# Reshaping a nanobody against a SpoIIAA-like protein

The target is a SpoIIAA-like protein from Sphingomonadaceae.

Target sequence: MYTARFHHDHQLLDIAWHRLFTPAEVAAYTHDITARFLAEKFRPGYRLLIDMAGCGGPQPQETLAAFRDNMRLFPKASRIAIVATGAVQRRQVTRVMTQPYLRLFDHAAAARAWLTGAAD

Starting nanobody, numbered sequentially along the chain: QLQLVESGGGLVQAGGSLRLSCTASGSTIVMGWFRQGPGKEREFVASIHVSSGRTYYVDSVKGRFTISRDNAKNTLYLQMNSLKSEDTAVYYCAALAIGGGYAEYHWGKGTRVTVSS

The two are predicted to dock like this:
């Protein structure tokens, strides 16, 4: 469904989505990730990668909106990179996720370079 | 301002047990315990997700410590069994709670646990 890695050296939360989510799976994902913040000692100002390239298609619009809303249960990230490879998927993300500190990338390597680079 | 108030610290012999409590003044998303031993950095001990009940433990306390919560009292517990001298520390209650639109970390003042041989 997804993989998540907390990289402490860079304060990087690296999440990859591997398929489409049901509403129950969105809730389970949110509970798992929020519970891990305290255990991992991740603080506000961390860097967030969400790699959507492996989903096998665009998430439903309502599913993306649920992910956006549930991110308020996370400590605030200072940068968000979304990896999305198709024009439809990228437009969908732009419509739903409007944070000024969010950027779209077409591959994970460029996203990680931006997330781990110097602030501003 | 969310307040976290710990109690239950004290002196106990090795092999003994102690129960820590922490009462929160408001709603929380995740609650947990950290500890700081002499000359050490504060380290994670255990956590519980308020809505799912999911728990996490540091390996050194698994099977000996149990984290739990009484939702009605908004109170977090840490049952510490088979205590060892290396468990000697100041134990801090911690929480993630919504503040300023996102989750923020909150800390208690700590309660001292001393395990004697």
């Amino acid at each position: 469904m997804y993989t998540a890695r907390f990289h402490h050296d860079h304060q990087l939360l690296d999440i990859a989505w591997h398929r489409l989510f049901t509403p129950a799976e969105v809730a389970a994902y949110t509970h798992d990730i929020t519970a891990r913040f305290l255990a991992e000692k991740f603080r506000p100002g961390y860097r967030l990668l969400i790699d959507m390239a492996g989903c096998g298609g665009p998430q439903p619009q309502e599913t993306l909106a649920a992910f956006r809303d549930n991110m308020r249960l996370f400590p605030k990230a200072s940068r968000i990179a979304i990896v999305a490879t198709g024009a439809v998927q990228r437009r969908q993300v732009t419509r739903v996720m409007t944070q000024p500190y969010l950027r779209l990338f077409d591959h994970a390597a460029a996203a990680r370079a931006w997330l781990t680079g110097a602030a501003d | 301002q969310l307040q976290l108030v710990e109690s239950g610290g004290g002196l106990v012999q090795a092999g003994g047990s102690l129960r820590l409590s922490c009462t929160a003044s408001g709603s929380t998303i995740v609650m947990g315990w950290f500890r700081q031993g002499p000359g050490k950095e504060r380290e994670f001990v255990a956590s519980i997700h308020v809505s799912s009940g999911r728990t996490y433990y540091v390996d050194s306390v698994k099977g000996r410590f149990t984290i739990s919560r009484d939702n009605a009292k908004n109170t977090l517990y840490l049952q510490m069994n088979s205590l060892k001298s290396e468990d000697t520390a100041v134990y801090y209650c911690a929480a993630l709670a919504i503040g300023g639109g996102y989750a923020e970390y909150h800390w208690g003042k700590g309660t001292r646990v001393t395990v004697s041989s």

All structures and effects on binding here are computed predictions, not measurements.

## Ser52→Thr and Tyr102→Asn

What do Ser52→Thr and Tyr102→Asn do for the starting nanobody?

Prediction: The pair is predicted to boost binding, and this design becomes the template for further replacements.

Thr52, like serine, rests against target His31. Tyr102 lies against target Arg72 and Lys76 and hydrogen-bonds to target Tyr101, whereas Asn102 keeps the Lys76 contact and bonds to the backbone of target Met71 and Phe74. A short amide plausibly suits this exposed backbone, though neither replacement is tested alone.

Elsewhere, nanobody Phe44 gains contact with target Leu38, and nanobody Leu96 with target Pro75. Nanobody Tyr56 loses its hydrogen bond to target Asp32.

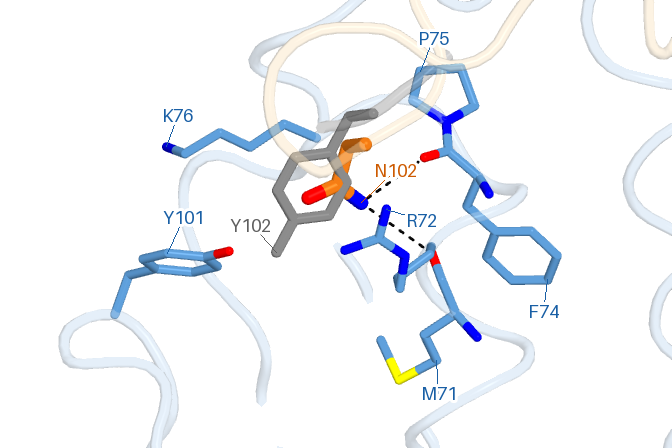
Tyr102→Asn, with the old side chain gray, the new one orange, and target residues including Met71, Phe74 and Lys76 blue. These views use one predicted model apiece and draw its polar contacts as dashes; the description keeps to bonds found in a majority of the models.

## Val30→Thr and Asn102→Trp

How does the template respond to Val30→Thr with Asn102→Trp?

Prediction: This design is predicted to diminish binding sharply.

In the template, Val30 touches target Leu38. Threonine brings a hydroxyl to that nonpolar contact, while tryptophan removes the amide that bonds to the target backbone. Either could be costly, but with no reliable model of the new complex, this is inference.

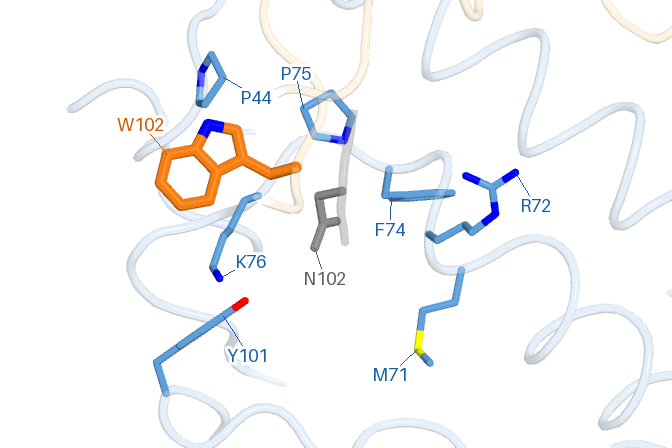
Asn102→Trp among target Met71, Arg72, Phe74 and Lys76.

## Ile29→Leu and Ala103→Glu

What follows from pairing Ile29→Leu with Ala103→Glu?

Prediction: Together they are predicted to destabilize the complex greatly.

Both original residues touch target Leu73. Ala103 also meets target Pro75, and its backbone hydrogen-bonds to that of target Arg72 and Phe74. The new contacts are uncertain, but a long, charged side chain may fit poorly where the chains run so close.

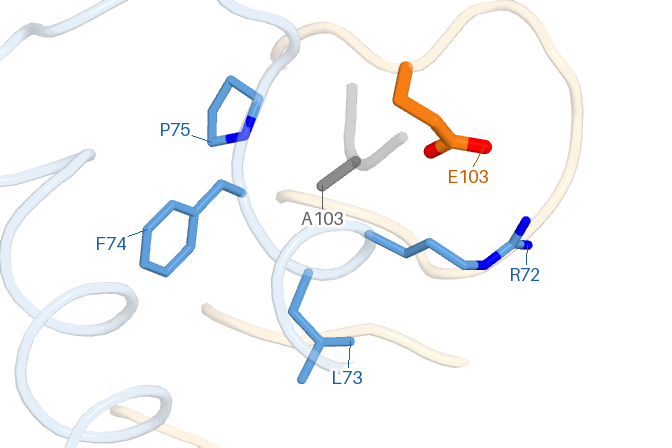
Ala103→Glu, overlaid on the template's pose beside target Arg72 to Pro75.

## Leu96→Glu and Tyr105→Asp

What happens with the acidic replacements Leu96→Glu and Tyr105→Asp?

Prediction: They are predicted to diminish binding severely.

Leu96 touches target Pro75. Tyr105 lies among target Leu38, Phe42, Arg43, Pro44 and Pro75, bonding to the backbone of target Phe37 and Phe42. The design cannot be placed reliably, but burying carboxylates against this largely nonpolar surface is probably expensive.

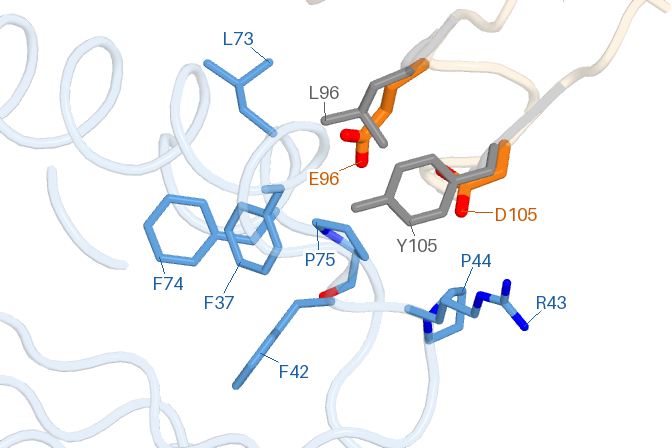
Tyr105→Asp and Leu96→Glu in the template's pose, near target Phe37, Pro44 and Pro75.

## Ile98→Asn and Tyr105→Asn

How do neutral amides fare in Ile98→Asn and Tyr105→Asn?

Prediction: The combination is predicted to destabilize the complex substantially.

It gives up both the isoleucine against target Leu73 and the ring beside target Pro44. Lost nonpolar contact may be the cause, although no dependable structure emerges and either replacement could dominate.

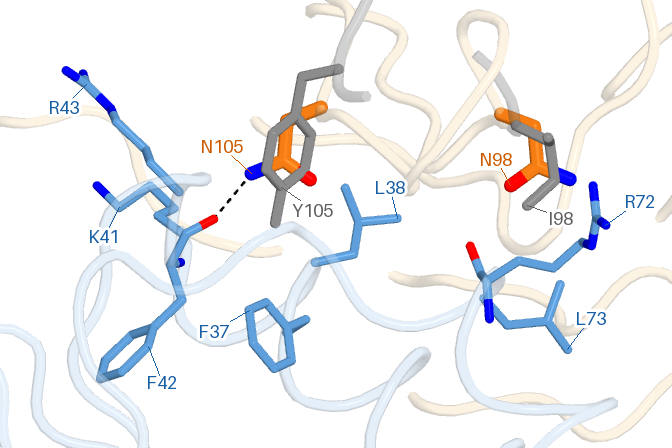
Tyr105→Asn and Ile98→Asn with target Phe37, Leu38, Phe42 and Leu73.

## Asn102→Gly and Ala103→Gly

What is the effect of Asn102→Gly with Ala103→Gly?

Prediction: The glycines are predicted to diminish binding greatly.

In the template, these residues hydrogen-bond to the backbone of target Met71, Arg72 and Phe74. Glycine can still make backbone bonds, but the amide and methyl are gone and the loop is probably floppier. Where it would settle is unclear.

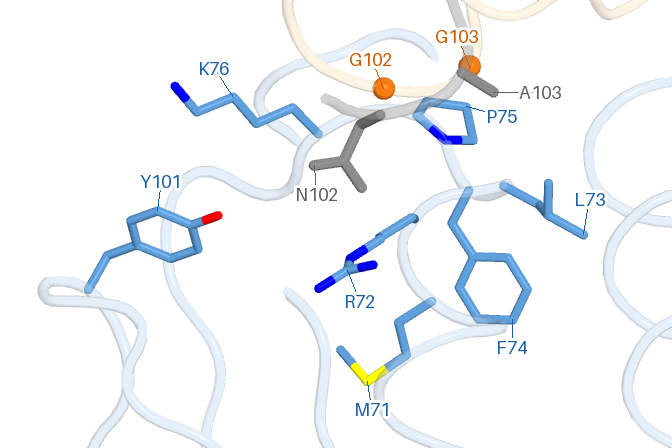
Ala103→Gly and Asn102→Gly alongside target Met71 to Lys76.

## Ala94→Trp

What does Ala94→Trp do on its own?

Prediction: It is predicted to destabilize the complex severely.

Ala94 only grazes target Leu38. The tryptophan design has no trustworthy placement; its ring may crowd the interface or disturb the nanobody's own packing. A light contact need not mean spare room.

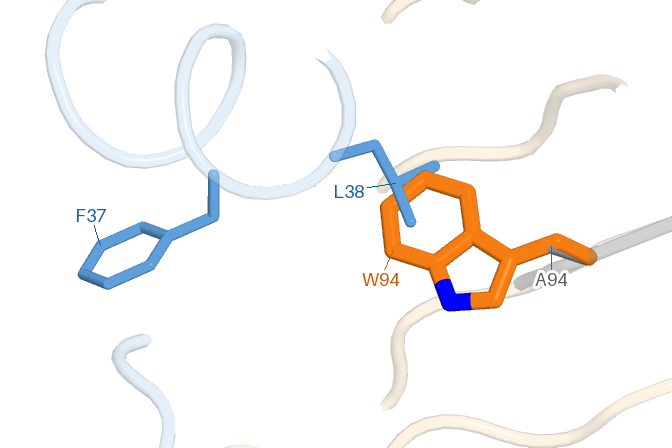
Ala94→Trp, superimposed on the template's pose near target Phe37 and Leu38.

## Ala103→Asp

How does Ala103→Asp compare with the template?

Prediction: This replacement is predicted to diminish binding steeply.

Here position 103 is isolated. Alanine's methyl sits against target Leu73 and Pro75, beside the backbone hydrogen bonds. Aspartate's contacts cannot be assigned, but its added size and charge probably disrupt that close approach.

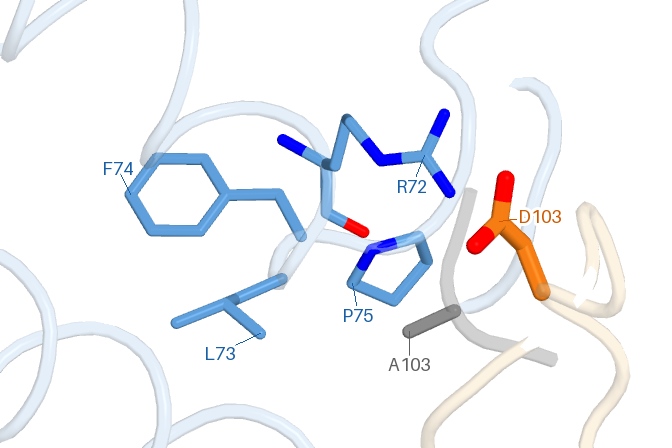
Ala103→Asp in the template's pose, with target Arg72, Leu73, Phe74 and Pro75.

## Ile29→Leu and Ala103→Leu

What about the nonpolar pair Ile29→Leu and Ala103→Leu?

Prediction: The leucines are predicted to destabilize the complex greatly.

Both sites border target Leu73 in the template and stay hydrophobic, which points to shape. Leucine may be too bulky at 103, but the new geometry is uncertain and Ile29→Leu could contribute.

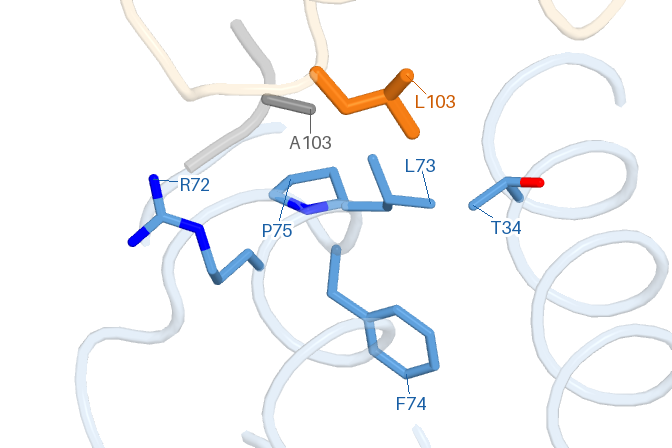
Ala103→Leu near target Thr34 and Arg72 to Pro75.

## Leu96→Thr

Where does Leu96→Thr leave the design?

Prediction: Threonine is predicted to diminish binding sharply.

Leu96 reaches target Pro75. A shorter, more polar side chain that branches near the backbone may not fill the same space, though no reliable structure confirms this.

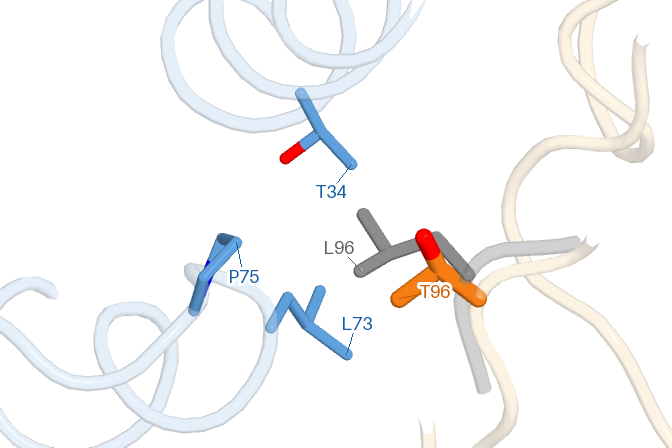
Leu96→Thr, overlaid on the template's pose with target Thr34, Leu73 and Pro75.

## Ile98→Glu and Gly101→Pro

What comes of combining Ile98→Glu and Gly101→Pro?

Prediction: The pair is predicted to stabilize the complex, and both replacements join the template.

Glu98 keeps isoleucine's contact with target Leu73. Gly101 brushes target Arg72, and Pro101 lightly meets target Met71 as well. Nanobody Asn102 gains packing against target Pro75, and Ala103 against target Phe74, while nanobody Arg54 loses its salt bridge to target Asp32.

Proline may stiffen the loop in a useful shape, but the contacts do not reveal which replacement helps.

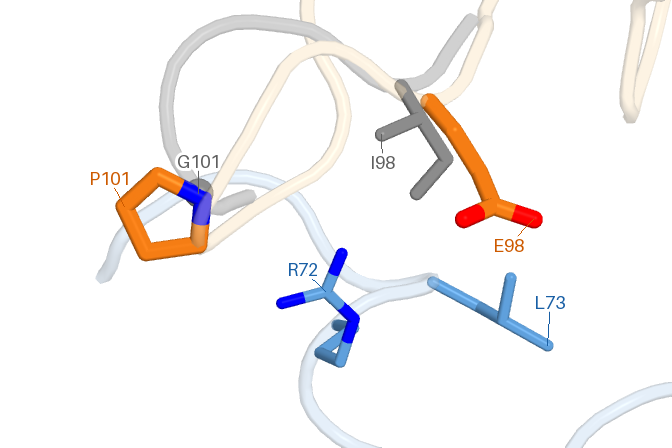
Ile98→Glu and Gly101→Pro beside target Arg72 and Leu73.

## Ser51→Ile

How does this template take Ser51→Ile?

Prediction: Isoleucine is predicted to diminish binding severely.

Ser51 makes only glancing contact with target His31, which does not explain so large an effect. A bulky, branched residue might distort the loop carrying nanobody His49 and Thr52, but its placement is unresolved.

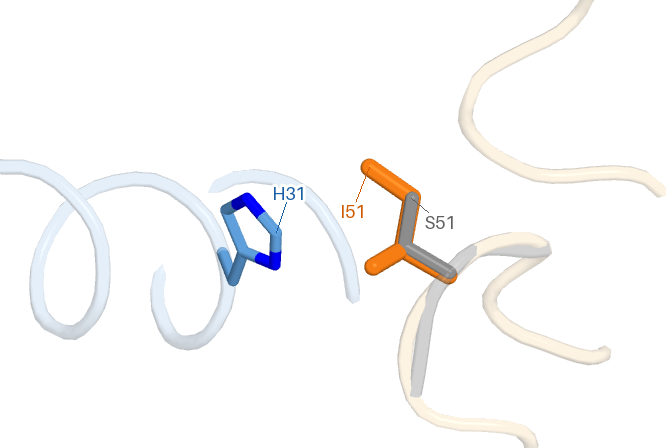
Ser51→Ile in the template's pose, next to target His31.

## Tyr105→Leu

What changes with Tyr105→Leu?

Prediction: Leucine is predicted to boost binding, and this design becomes the template.

Tyr105 touches target Leu38, Phe42, Arg43, Pro44 and Pro75 and bonds to the Phe42 backbone. Leu105 keeps only the Pro44 contact. However, nanobody Arg54 regains its salt bridge to target Asp32, Leu96 reaches target Phe37, and Ala103 shifts its packing from target Phe74 to Pro75. Nanobody Ser47 eases away from target Leu38.

A smaller, still hydrophobic residue may let the wider interface settle. That would also fit the poor predictions for designs with polar Asp105 or Asn105.

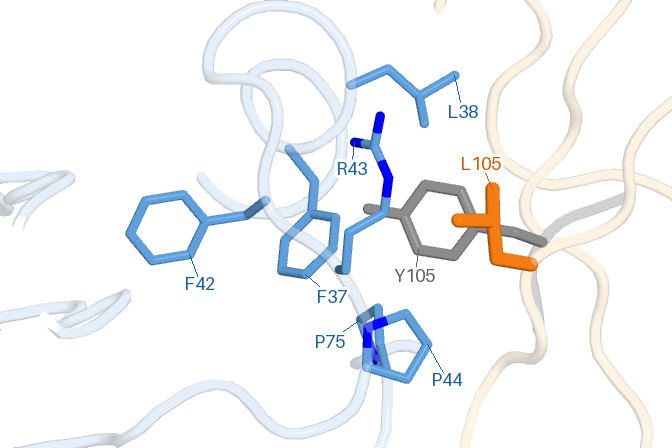
Tyr105→Leu among target Leu38, Phe42, Pro44 and Pro75.

## Ile29→Phe and Ala103→Leu

How do Ile29→Phe and Ala103→Leu perform together?

Prediction: They are predicted to destabilize the complex greatly.

Both enlarge side chains that already touch target Leu73, so crowding is plausible, though no convincing arrangement emerges. Leu103 fares badly with either replacement at 29, making it a suspect without isolating it.

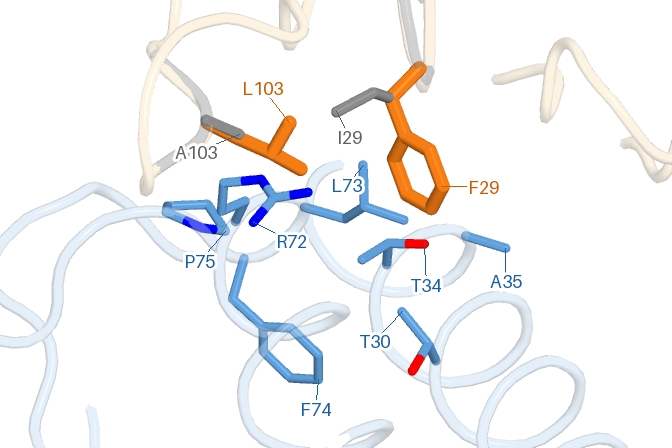
Ala103→Leu and Ile29→Phe, superimposed on the template's pose near target Thr34, Leu73 and Pro75.

## Asn102→Gly and Ala103→Gly beside Pro101

What do Asn102→Gly and Ala103→Gly do in the updated template?

Prediction: Again, the pair is predicted to diminish binding sharply.

Asn102 and Ala103 still bond to the target backbone, and both touch target Pro75. Without their side chains the binding mode is uncertain, and the intervening replacements apparently cannot compensate.

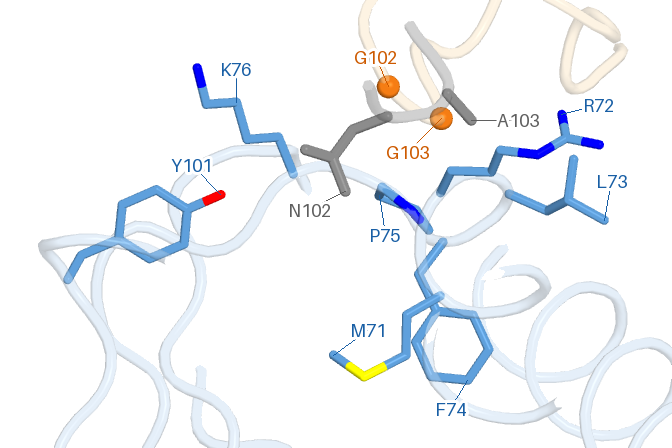
Asn102→Gly and Ala103→Gly with target Met71 to Lys76 and target Tyr101.

## Ser47→Met and Thr52→Asn

What results from Ser47→Met with Thr52→Asn?

Prediction: This design is predicted to destabilize the complex severely.

Ser47 skims the target helix at Ala35, Leu38 and Ala39, while Thr52 meets target His31. Methionine may crowd the helix, or asparagine may suit His31 less well. Without a dependable structure, both remain possible.

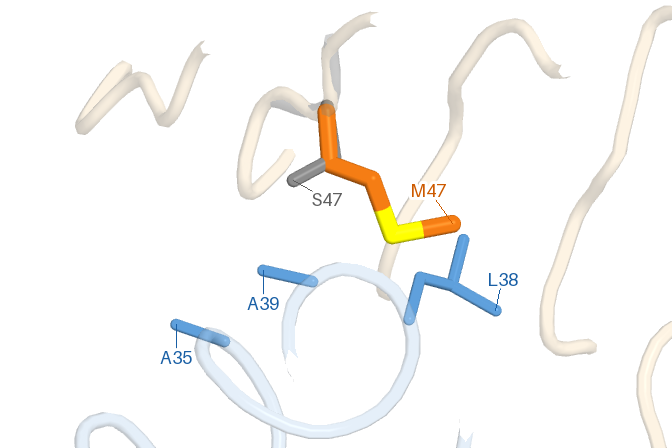
Ser47→Met in the template's pose, beside target Ala35, Leu38 and Ala39.

## Leu96→Trp

How does Leu96→Trp affect the complex?

Prediction: Tryptophan is predicted to diminish binding greatly.

Leu96 nestles against target Phe37 and Pro75, and tryptophan's contacts cannot be established. Alongside the threonine and glutamate designs, this suggests a site that needs both nonpolar character and roughly leucine's size.

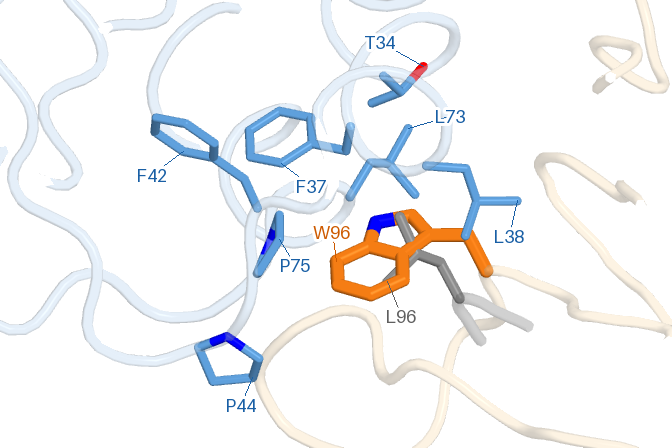
Leu96→Trp among target Phe37, Leu38, Leu73 and Pro75.

## What this target wants from a binder

The best design carries Ser52→Thr, Ile98→Glu, Gly101→Pro, Tyr102→Asn and Tyr105→Leu. Its interface is confidently modelled, and the combination is predicted to boost binding greatly over the start.

Final nanobody: QLQLVESGGGLVQAGGSLRLSCTASGSTIVMGWFRQGPGKEREFVASIHVSTGRTYYVDSVKGRFTISRDNAKNTLYLQMNSLKSEDTAVYYCAALAEGGPNAELHWGKGTRVTVSS

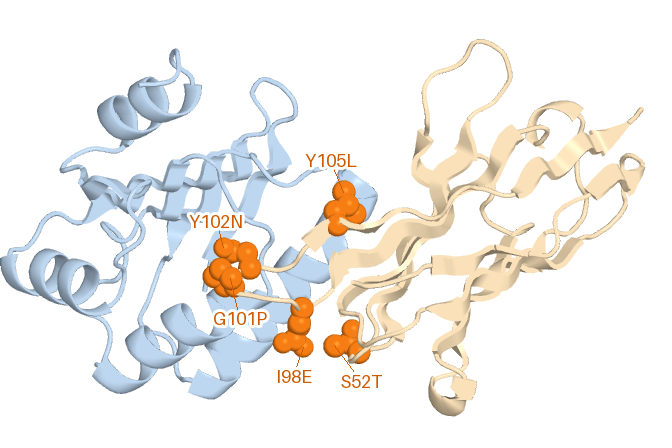
The final complex, with the target pale blue, the nanobody pale orange, and side chains that differ from the start as orange spheres.

The predictions favor a nanobody loop lying close along target Met71 to Lys76. Asn102 offers a short amide to the target backbone, and small Ala103 allows the backbones to pair. Nearby, they favor medium-sized hydrophobic residues: Leu96 against target Phe37 and Pro75, and Leu105 against target Pro44. Glu98 and Pro101 are supported as a pair.

Along the target helix, the favored design covers Leu38 with the nanobody's nonpolar Val30, Phe34 and Phe44. Nanobody Thr52 meets target His31, His49 hydrogen-bonds to target Thr34, and Arg54 pairs with target Asp32. Of these nanobody positions, only 30 and 52 are varied, and never alone.

The predictions disfavor bulky replacements at nanobody positions 51 and 94, threonine or tryptophan at 96, and aspartate at 103. Paired replacements also argue, less directly, against other large residues at 103, glycines at 102 and 103, and short polar side chains at 105.